Client: The target is a histidine kinase from Sediminicola, possibly a single domain of it: MKEVPHLNYIRELSGGDEVLEKKFIALIKNEFPIEKEIYLENLEDKKYKDTRQMVQKLKPKLNFLGLQEGYRLALRYEEDLQYEDPKLQKEFLEILERIESYINTL

The starting nanobody, numbered sequentially along its chain, is: QVQLVESGGGLVQAGGSLRLSCAASRSDIYIILMGWYRQAPGKQRELVADINALGITFYADSVKGRFTIARDNAKNTAYLQMNSLKPEDTAVYYCNAQIILDSFEELWGQGTQVTVSS

This is the structural model for those sequences.
Amino acid sequence: MKEVPHLNYIRELSGGDEVLEKKFIALIKNEFPIEKEIYLENLEDKKYKDTRQMVQKLKPKLNFLGLQEGYRLALRYEEDLQYEDPKLQKEFLEILERIESYINTL
Amino acid sequence: QVQLVESGGGLVQAGGSLRLSCAASRSDIYIILMGWYRQAPGKQRELVADINALGITFYADSVKGRFTIARDNAKNTAYLQMNSLKPEDTAVYYCNAQIILDSFEELWGQGTQVTVSS
């Protein structure tokens, strides 16, 4: 994985409005940790339908943080989980860990 | 809350063109991504094209060079220009959007039928 999270997308969407930018960052910081925790619990319990639902909730945040390749991986993973195949779980976890580390610096 | 209003489907002969539109029903939202999926009878739904707020596009291999996606951020609307249509493009086309209203939300349109006759 060569791609790193960044705020260019958020800044473009906010149009230079710092209050709006902070609101978007706060939204991610409030939602992501809980969603990651639930995702991990569902995956550990092999509840692939519930795991897939959490991937659906997490994937827009990949877009929002500029992870274009990660977003495409999440789409493939979502499809695989529909067939109870978690083969991309390690790659997806690496993306989530990178996001977590990044948002903690914000 | 927010609905996706779709238009532009229909019946067309092979080689013809159609233009799909998808507009969000509210203006007080932030659209992260808009695009189309399609589903033919007996097949899985597949991503056709999408476009993000930076104007970065993605196209399925099966439509590259024939379909063009664009968005009008002022109108919260996306357009899919479909040229050189083939019978295998026949499907229900679903608009999809990722937005922020109060939180992150994913929206789906009701779908519009595109039928390409030989």
């Amino acid at each position: 994985m060569k791609e790193v999270p960044h705020l260019n997308y958020i800044r473009e969407l906010s149009g230079g409005d710092e209050v709006l930018e902070k609101k978007f960052i706060a939204l991610i910081k409030n939602e992501f940790p809980i969603e990651k925790e639930i995702y991990l619990e569902n995956l550990e319990d092999k509840k692939y339908k519930d795991t897939r639902q959490m991937v659906q909730k997490l994937k827009p945040k990949l877009n929002f943080l500029g992870l274009q390749e990660g977003y495409r991986l999440a789409l493939r993973y979502e499809e695989d989980l529909q067939y109870e195949d978690p083969k991309l779980q390690k790659e997806f976890l690496e993306i989530l860990e990178r996001i977590e580390s990044y948002i903690n610096t914000l | 809350q927010v609905q996706l209003v779709e238009s532009g489907g229909g019946l067309v002969q092979a080689g013809g063109s159609l233009r799909l539109s998808c507009a969000a029903s509210r203006s007080d939202i932030y659209i992260i991504l808009m695009g189309w999926y399609r589903q033919a009878p007996g097949k899985q739904r597949e991503l056709v094209a999408d476009i993000n707020a930076l104007g970065i596009t993605f196209y399925a291999d099966s439509v590259k060079g024939r379909f063009t996606i664009a968005r009008d951020n002022a109108k919260n609307t996306a357009y899919l220009q479909m040229n050189s249509l083939k019978p295998e493009d026949t499907a229900v086309y679903y608009c999809n959007a990722q937005i922020i209203l109060d939180s992150f939300e994913e929206l789906w349109g009701q779908g519009t039928q595109v039928t390409v006759s030989s």

Consultant: All structures and changes in binding here are computed predictions, and none has been checked by experiment.

Client: What happens in the first trial, with I100L and S103P in CDR3?

Consultant: The pair is predicted to impair binding severely. The binder's Ile100 lies against the target's Phe24, Leu27 and Phe64, while its Ser103 only grazes the surface. After the edits, the complex cannot be placed reliably. Proline or the differently branched leucine may disturb the loop, but there are no dependable contacts to judge from. The starting design remains the current lead.

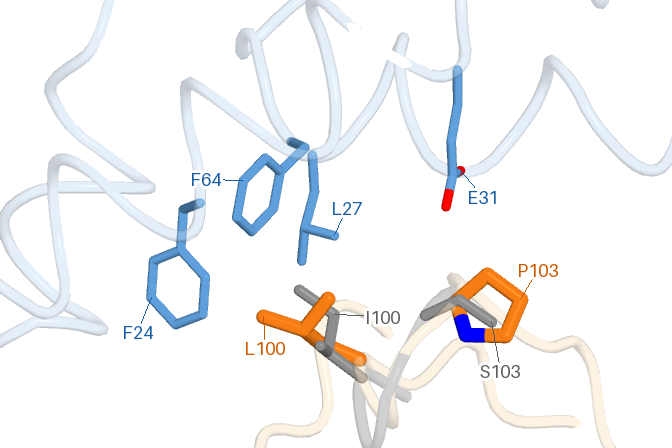
I100L and S103P near the target's Phe24, Leu27, Glu31 and Phe64, with old side chains gray, new ones orange and target residues blue. Dashes in these pictures mark polar contacts in a single prediction; a bond that most other predictions lack is treated as absent in the text.

Client: What about I32Y and L33M in CDR1?

Consultant: They are predicted to impair binding greatly. Tyr32 keeps the backbone hydrogen bond to the target's Tyr9, but trades packing against that residue for Pro60. Met33 still meets the target's Tyr71. The binder's Gln98 loses its contacts with Pro60, Asn63 and Tyr71, so the bulky new ring may be crowding its neighbors.

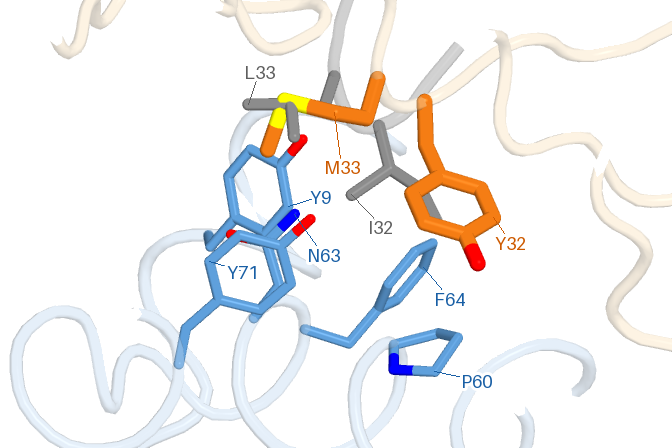
I32Y and L33M with the target's Tyr9, Pro60, Asn63, Phe64 and Tyr71.

Client: And Y30S with E106D?

Consultant: This trial is predicted to impair binding. In CDR1, Tyr30 covers a hydrophobic patch formed by the target's Leu13, Leu20 and Phe24, which little serine hardly reaches. In CDR3, the shorter Asp106 loses the salt bridge that glutamate makes to the target's Lys59. Either loss could contribute.

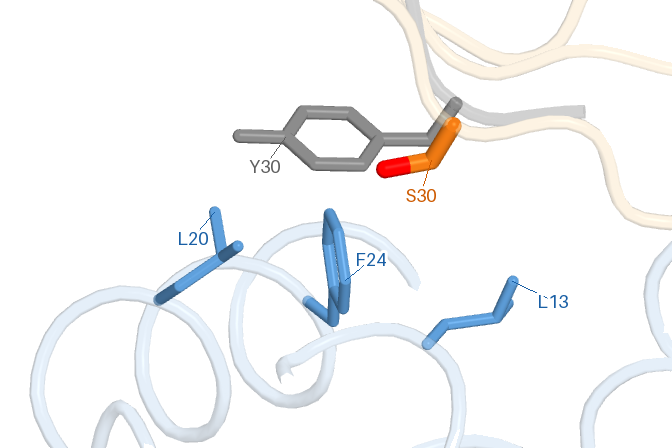
Y30S beside the target's Leu13, Leu20 and Phe24.

Client: Suppose the edits are Y30F, D50E and D102R.

Consultant: Together they are predicted to impair binding. Phe30 covers the same patch as tyrosine, and position 102 only brushes the target's Leu27 with either charge. The visible loss is in CDR2, where Glu50 fails to keep Asp50's salt bridge to the target's Arg72. Preserving a charge does not always preserve its geometry.

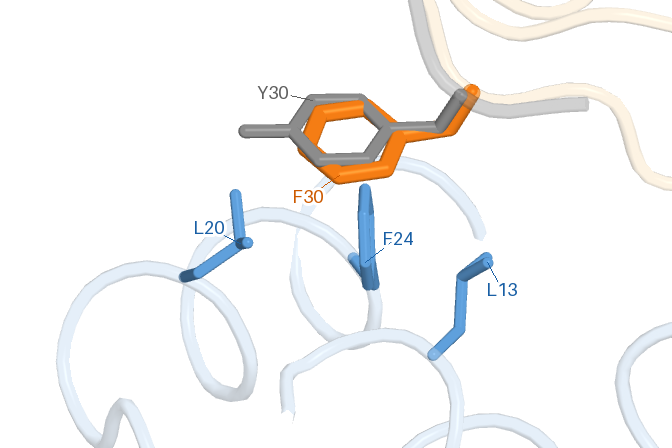
Y30F against the target's Leu13, Leu20 and Phe24.

Client: How do I29V and A53I fare?

Consultant: They are predicted to improve binding, and this becomes the current lead. Position 29 in CDR1 stays clear of the target. In CDR2, Ile53 gives up alanine's backbone hydrogen bond to the target's Tyr9, but extends its packing to Glu12 and Leu13. The binder's Asn52 now hydrogen-bonds to Tyr9, while its Ile32 shifts from Tyr9 toward Asn63. Broader coverage may help, though the valine could also matter by shaping its loop.

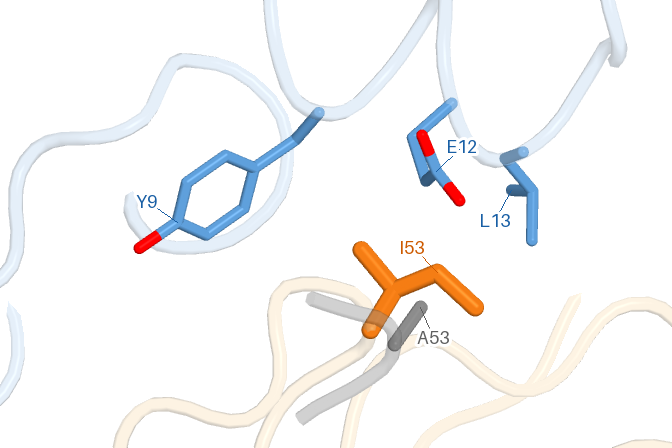
A53I with the target's Tyr9, Glu12 and Leu13.

Client: What do I56T and F104G do to that design?

Consultant: They are predicted to impair binding heavily. Phe104 in CDR3 nestles among the target's Leu27, Ile28, Pro60, Lys61 and Phe64, and glycine has no side chain to fill that space. Thr56 in CDR2 also lets go of the target's Gln68. Losing the buried ring is the likelier cause.

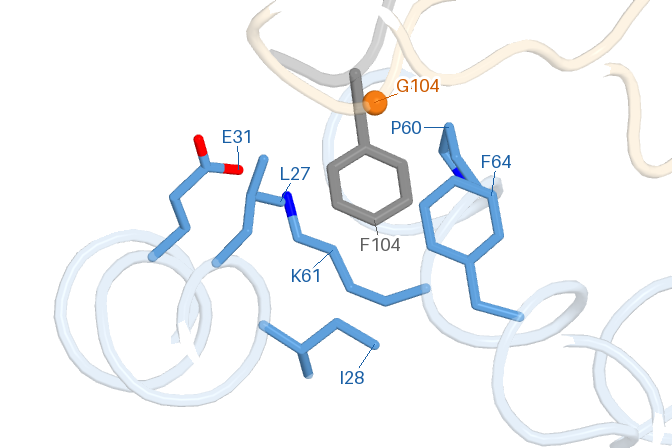
F104G amid the target's Leu27, Ile28, Glu31, Pro60, Lys61 and Phe64.

Client: Next, Y30H, F58N and E106S?

Consultant: This set is predicted to improve binding, so it carries forward as the current lead. His30 keeps a ring against the target's Leu13, Leu20 and Phe24. In CDR2, Phe58 simply rests against the target's Arg72, whereas Asn58 hydrogen-bonds to it and touches Tyr71 and Leu75, plausibly a better match for this partly polar surface. The binder's Ile32 also regains Tyr9. The salt bridges from binder positions 106 and 50 both disappear, so neither seems essential.

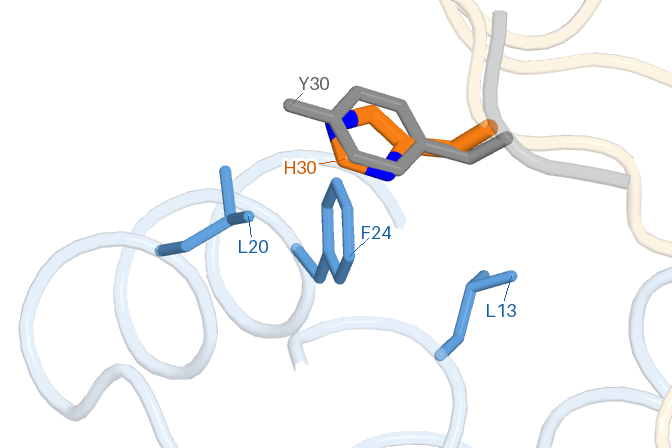
Y30H next to the target's Leu13, Leu20 and Phe24.

Client: How about L33I, I56Y and I100Y?

Consultant: These are predicted to impair binding sharply. Ile33 loses leucine's contact with the target's Pro60, Tyr56 still meets Gln68, and Tyr100 keeps Phe24 but exchanges Phe64 for Leu27. Hydrogen bonds from the binder's Tyr37 to Lys59 and from its Phe104 backbone to Glu31 also go. The larger residue at 100 may be displacing CDR3.

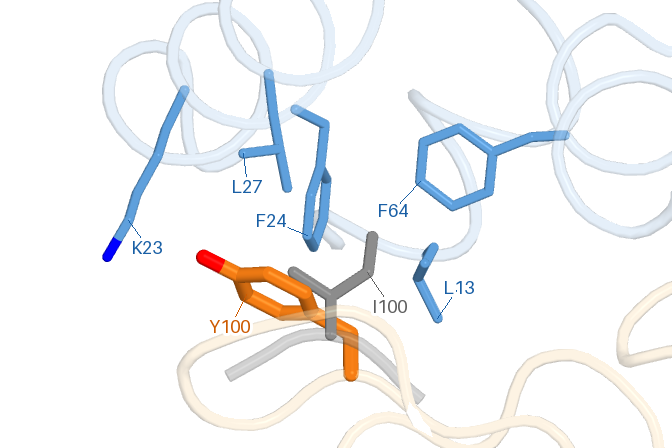
I100Y with the target's Leu13, Lys23, Phe24, Leu27 and Phe64.

Client: And I31V with F104L?

Consultant: That combination is predicted to impair binding by a wide margin. Position 31 in CDR1 is peripheral either way. Leu104, however, holds only the target's Pro60, abandoning Leu27, Ile28, Glu31, Lys61 and Phe64. Being hydrophobic is apparently not enough here, and the site seems to need a broad, flat ring.

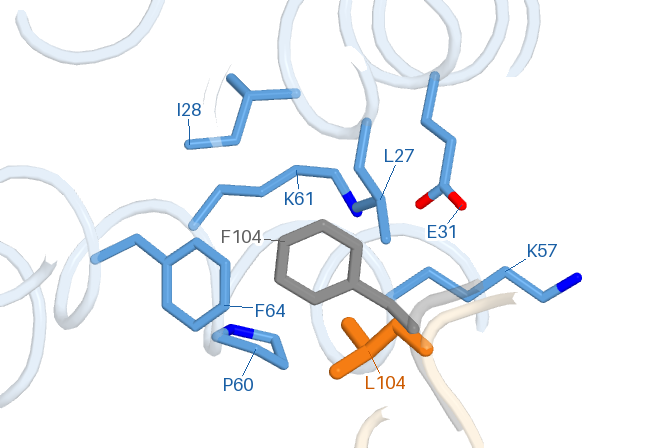
F104L among the target's Leu27, Ile28, Glu31, Pro60, Lys61 and Phe64.

Client: What comes of I32Y, D50Y and D102Y?

Consultant: They are predicted to impair binding drastically, and no trustworthy arrangement of the complex emerges. In the current lead, Ile32 fits against the target's Tyr9 and Phe64, Asp50 hydrogen-bonds to Tyr71, and Asp102 skims Leu27. Tyr32 also features in an earlier setback, which suggests limited room there, but the contacts cannot confirm it.

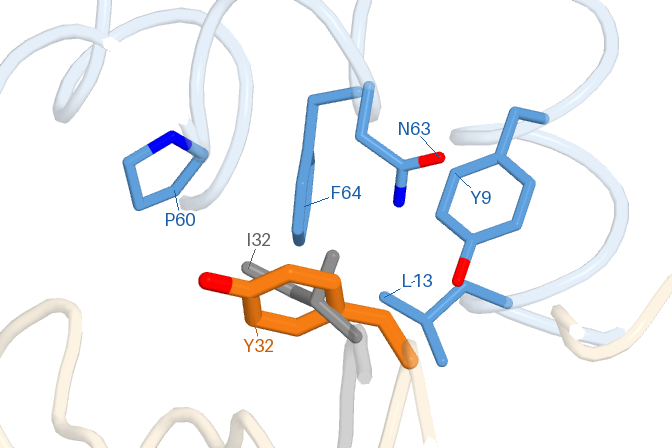
I32Y near the target's Tyr9, Leu13, Pro60, Asn63 and Phe64.

Client: What of I53L and T57Y, both in CDR2?

Consultant: Binding is predicted to stay about the same, and the current lead stands. Like Ile53 in that design, Leu53 makes a backbone hydrogen bond to the target's Tyr9 and rests against Tyr9 and Leu13; it also reaches Glu12. Position 57 remains at the fringe of the target's Arg72. Both positions appear tolerant.

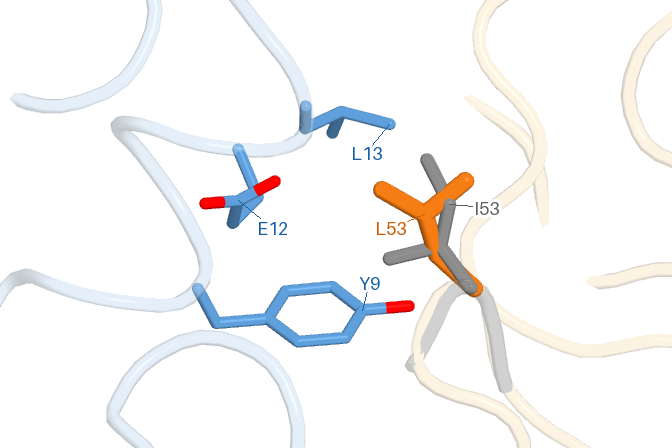
I53L beside the target's Tyr9, Glu12 and Leu13.

Client: Then H30L, I56E and T57K?

Consultant: This trial is predicted to impair binding strongly. Leu30 keeps the target's Leu13 and Phe24 but misses Leu20. Glu56 adds a hydrogen bond to the target's Gln68, and Lys57 makes no lasting contact. Poorer coverage of the hydrophobic patch, or the cost of stripping water from a charge at 56, may outweigh the new bond.

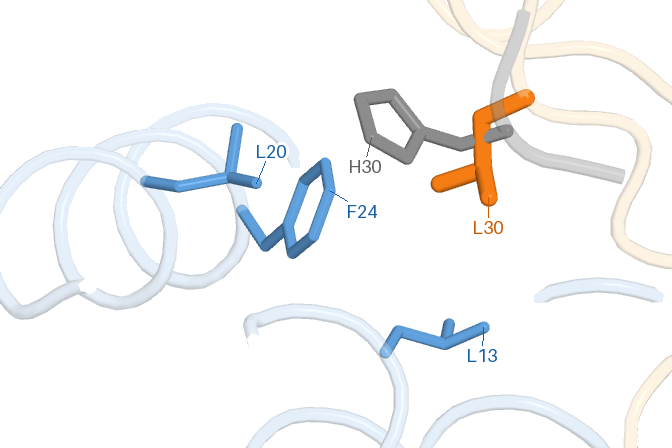
H30L against the target's Leu13, Leu20 and Phe24.

Client: Where do L33T and T57A leave things?

Consultant: They are predicted to leave binding essentially unchanged, and are not kept. Leu33 sits against the target's Pro60, Asn63 and Tyr71, while threonine only skims the latter residues, and Ala57 is out of contact. The binder's Phe104 picks up Pro60, and its framework Gln44 hydrogen-bonds to the target's Gln82 backbone, which may compensate.

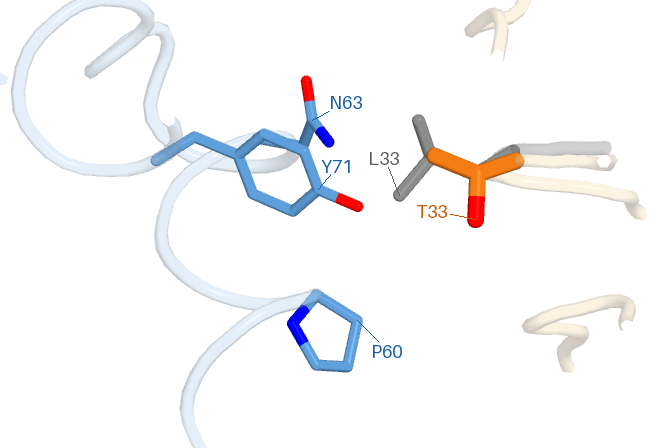
L33T with the target's Pro60, Asn63 and Tyr71.

Client: And S103V with F104D?

Consultant: The two are predicted to impair binding severely. Val103 stays as marginal as serine. Asp104 forms a salt bridge with the target's Lys61, but gives up the ring's packing and puts a negative charge near the target's Glu31. An ion pair seems a poor substitute for filling this largely hydrophobic site.

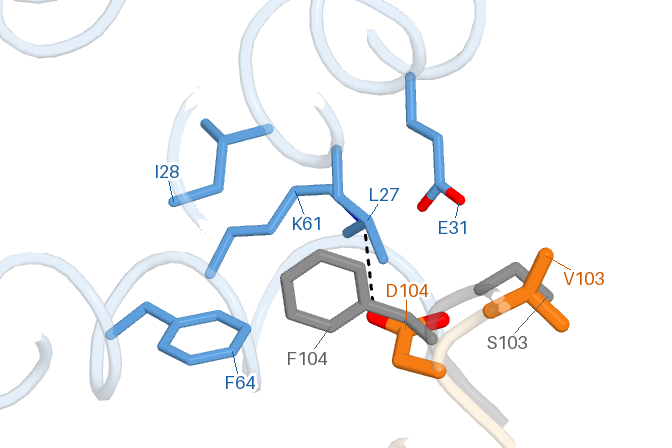
F104D and S103V near the target's Leu27, Ile28, Glu31, Lys61 and Phe64.

Client: How do I31L, L33F and I56D turn out?

Consultant: They are predicted to impair binding greatly. Leu31 remains peripheral, Phe33 loses the target's Pro60, and Asp56 has only a glancing contact with Gln68. The binder's Ile32 comes away from Tyr9 and its Tyr37 from Lys59, although Asp50 recovers the salt bridge to Arg72. The bulkier residue at 33 may shift the fit.

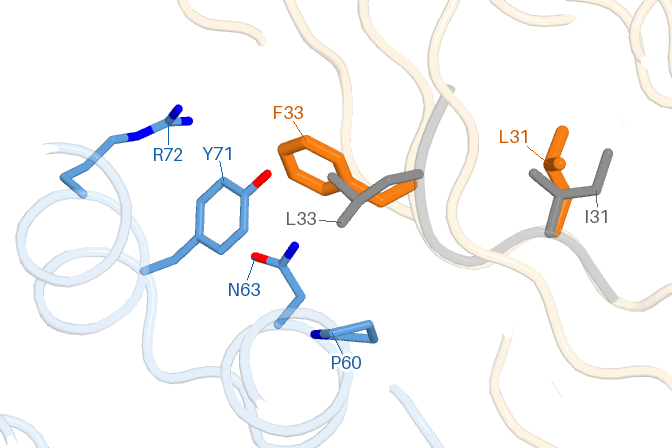
L33F and I31L with the target's Pro60, Asn63, Tyr71 and Arg72.

Client: What about I53A and I100P?

Consultant: This pair is predicted to improve binding and gives the new current lead. Ala53, the original residue, keeps its packing and backbone hydrogen bond with the target's Tyr9 but releases Leu13. Pro100 keeps the target's Phe24 and drops Phe64. Contacts shrink, so they do not explain the gain. Proline might hold CDR3 in a suitable shape, but its effect is not isolated.

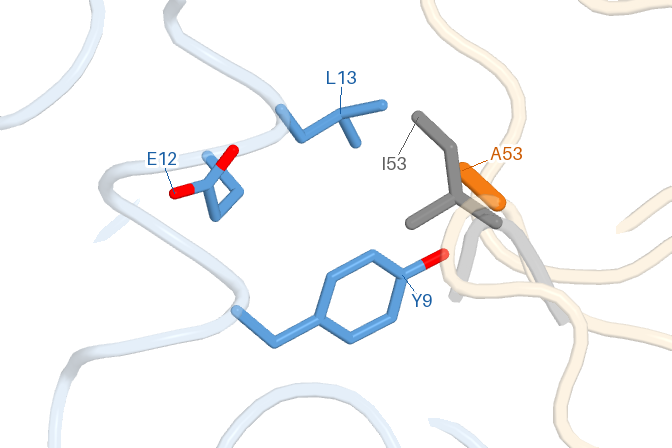
I53A beside the target's Tyr9, Glu12 and Leu13.

Client: And H30F, L33P and L54I?

Consultant: These edits are predicted to impair binding heavily. Phe30 loses the target's Leu13, Pro33 largely withdraws from Pro60, Asn63 and Tyr71, and Ile54 in CDR2 keeps leucine's contacts with Tyr9 and Glu12. Backbone hydrogen bonds from the binder's Ile32 and Phe104 vanish too. Proline may distort the backbone beside Ile32.

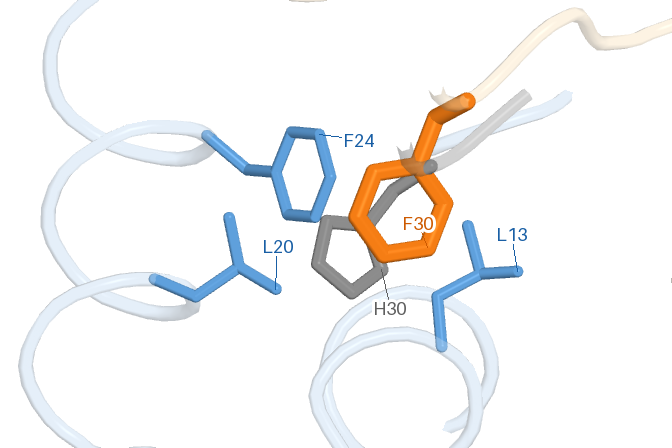
H30F next to the target's Leu13, Leu20 and Phe24.

Client: What follows from L33G, T57I and S103Y?

Consultant: They are predicted to impair binding sharply. Ile57 and Tyr103 stay at the margins, while Gly33 loses touch with the target and the binder's Asn58 slips off Tyr71. Since threonine at 33 is tolerated with little contact, lost packing is probably not the whole story; glycine may also loosen the backbone.

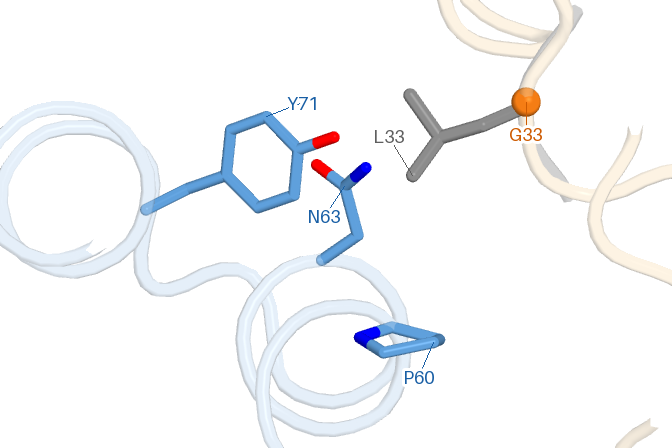
L33G near the target's Pro60, Asn63 and Tyr71.

Client: What happens with L54H, T57D and S103K?

Consultant: The set is predicted to impair binding. His54 retains contact with the target's Tyr9 and Glu12 and adds a hydrogen bond to Glu12. Asp57 and Lys103 lie near the opposite charges of the target's Arg72 and Glu31, but form no salt bridges. The contacts do not account for the decline.

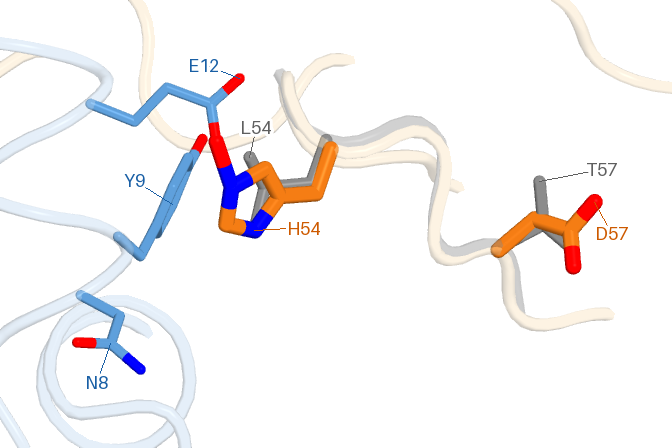
L54H and T57D with the target's Asn8, Tyr9 and Glu12.

Client: Which design is best overall?

Consultant: The one carrying I29V, Y30H, F58N, I100P and E106S, with position 53 back at alanine. It is predicted to improve binding greatly over the start, and its interface is modelled with confidence: QVQLVESGGGLVQAGGSLRLSCAASRSDVHIILMGWYRQAPGKQRELVADINALGITNYADSVKGRFTIARDNAKNTAYLQMNSLKPEDTAVYYCNAQIPLDSFESLWGQGTQVTVSS

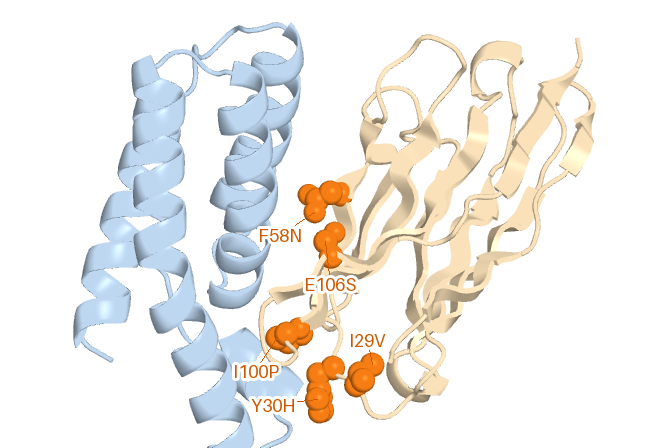
The whole final complex, with the target pale blue, the binder pale orange and side chains that differ from the start as orange spheres.

Client: So what does this target want from a binder?

Consultant: The predictions favor hydrophobic packing on its helices, edged with neutral hydrogen bonds. The clearest preference is phenylalanine at binder position 104, against the target's Leu27, Ile28, Lys61 and Phe64. They also favor histidine's ring at 30 over Leu13, Leu20 and Phe24, isoleucine at 32 against Tyr9 and Phe64, and compact proline at 100 against Phe24. In CDR2, they favor asparagine at 58 beside Tyr71 and Arg72, aspartate at 50 bonding to Tyr71, and aliphatic residues at 54 and 56 against Tyr9 and Gln68, respectively. Position 33 suits leucine or threonine, while 53 and 57 allow some variety.

They disfavor glycine, leucine or aspartate at 104, tyrosine at 32 or 100, and glycine, proline or phenylalanine at 33. Salt bridges appear dispensable and do not make up for lost packing. Because every trial combines edits, each single-position preference remains an inference.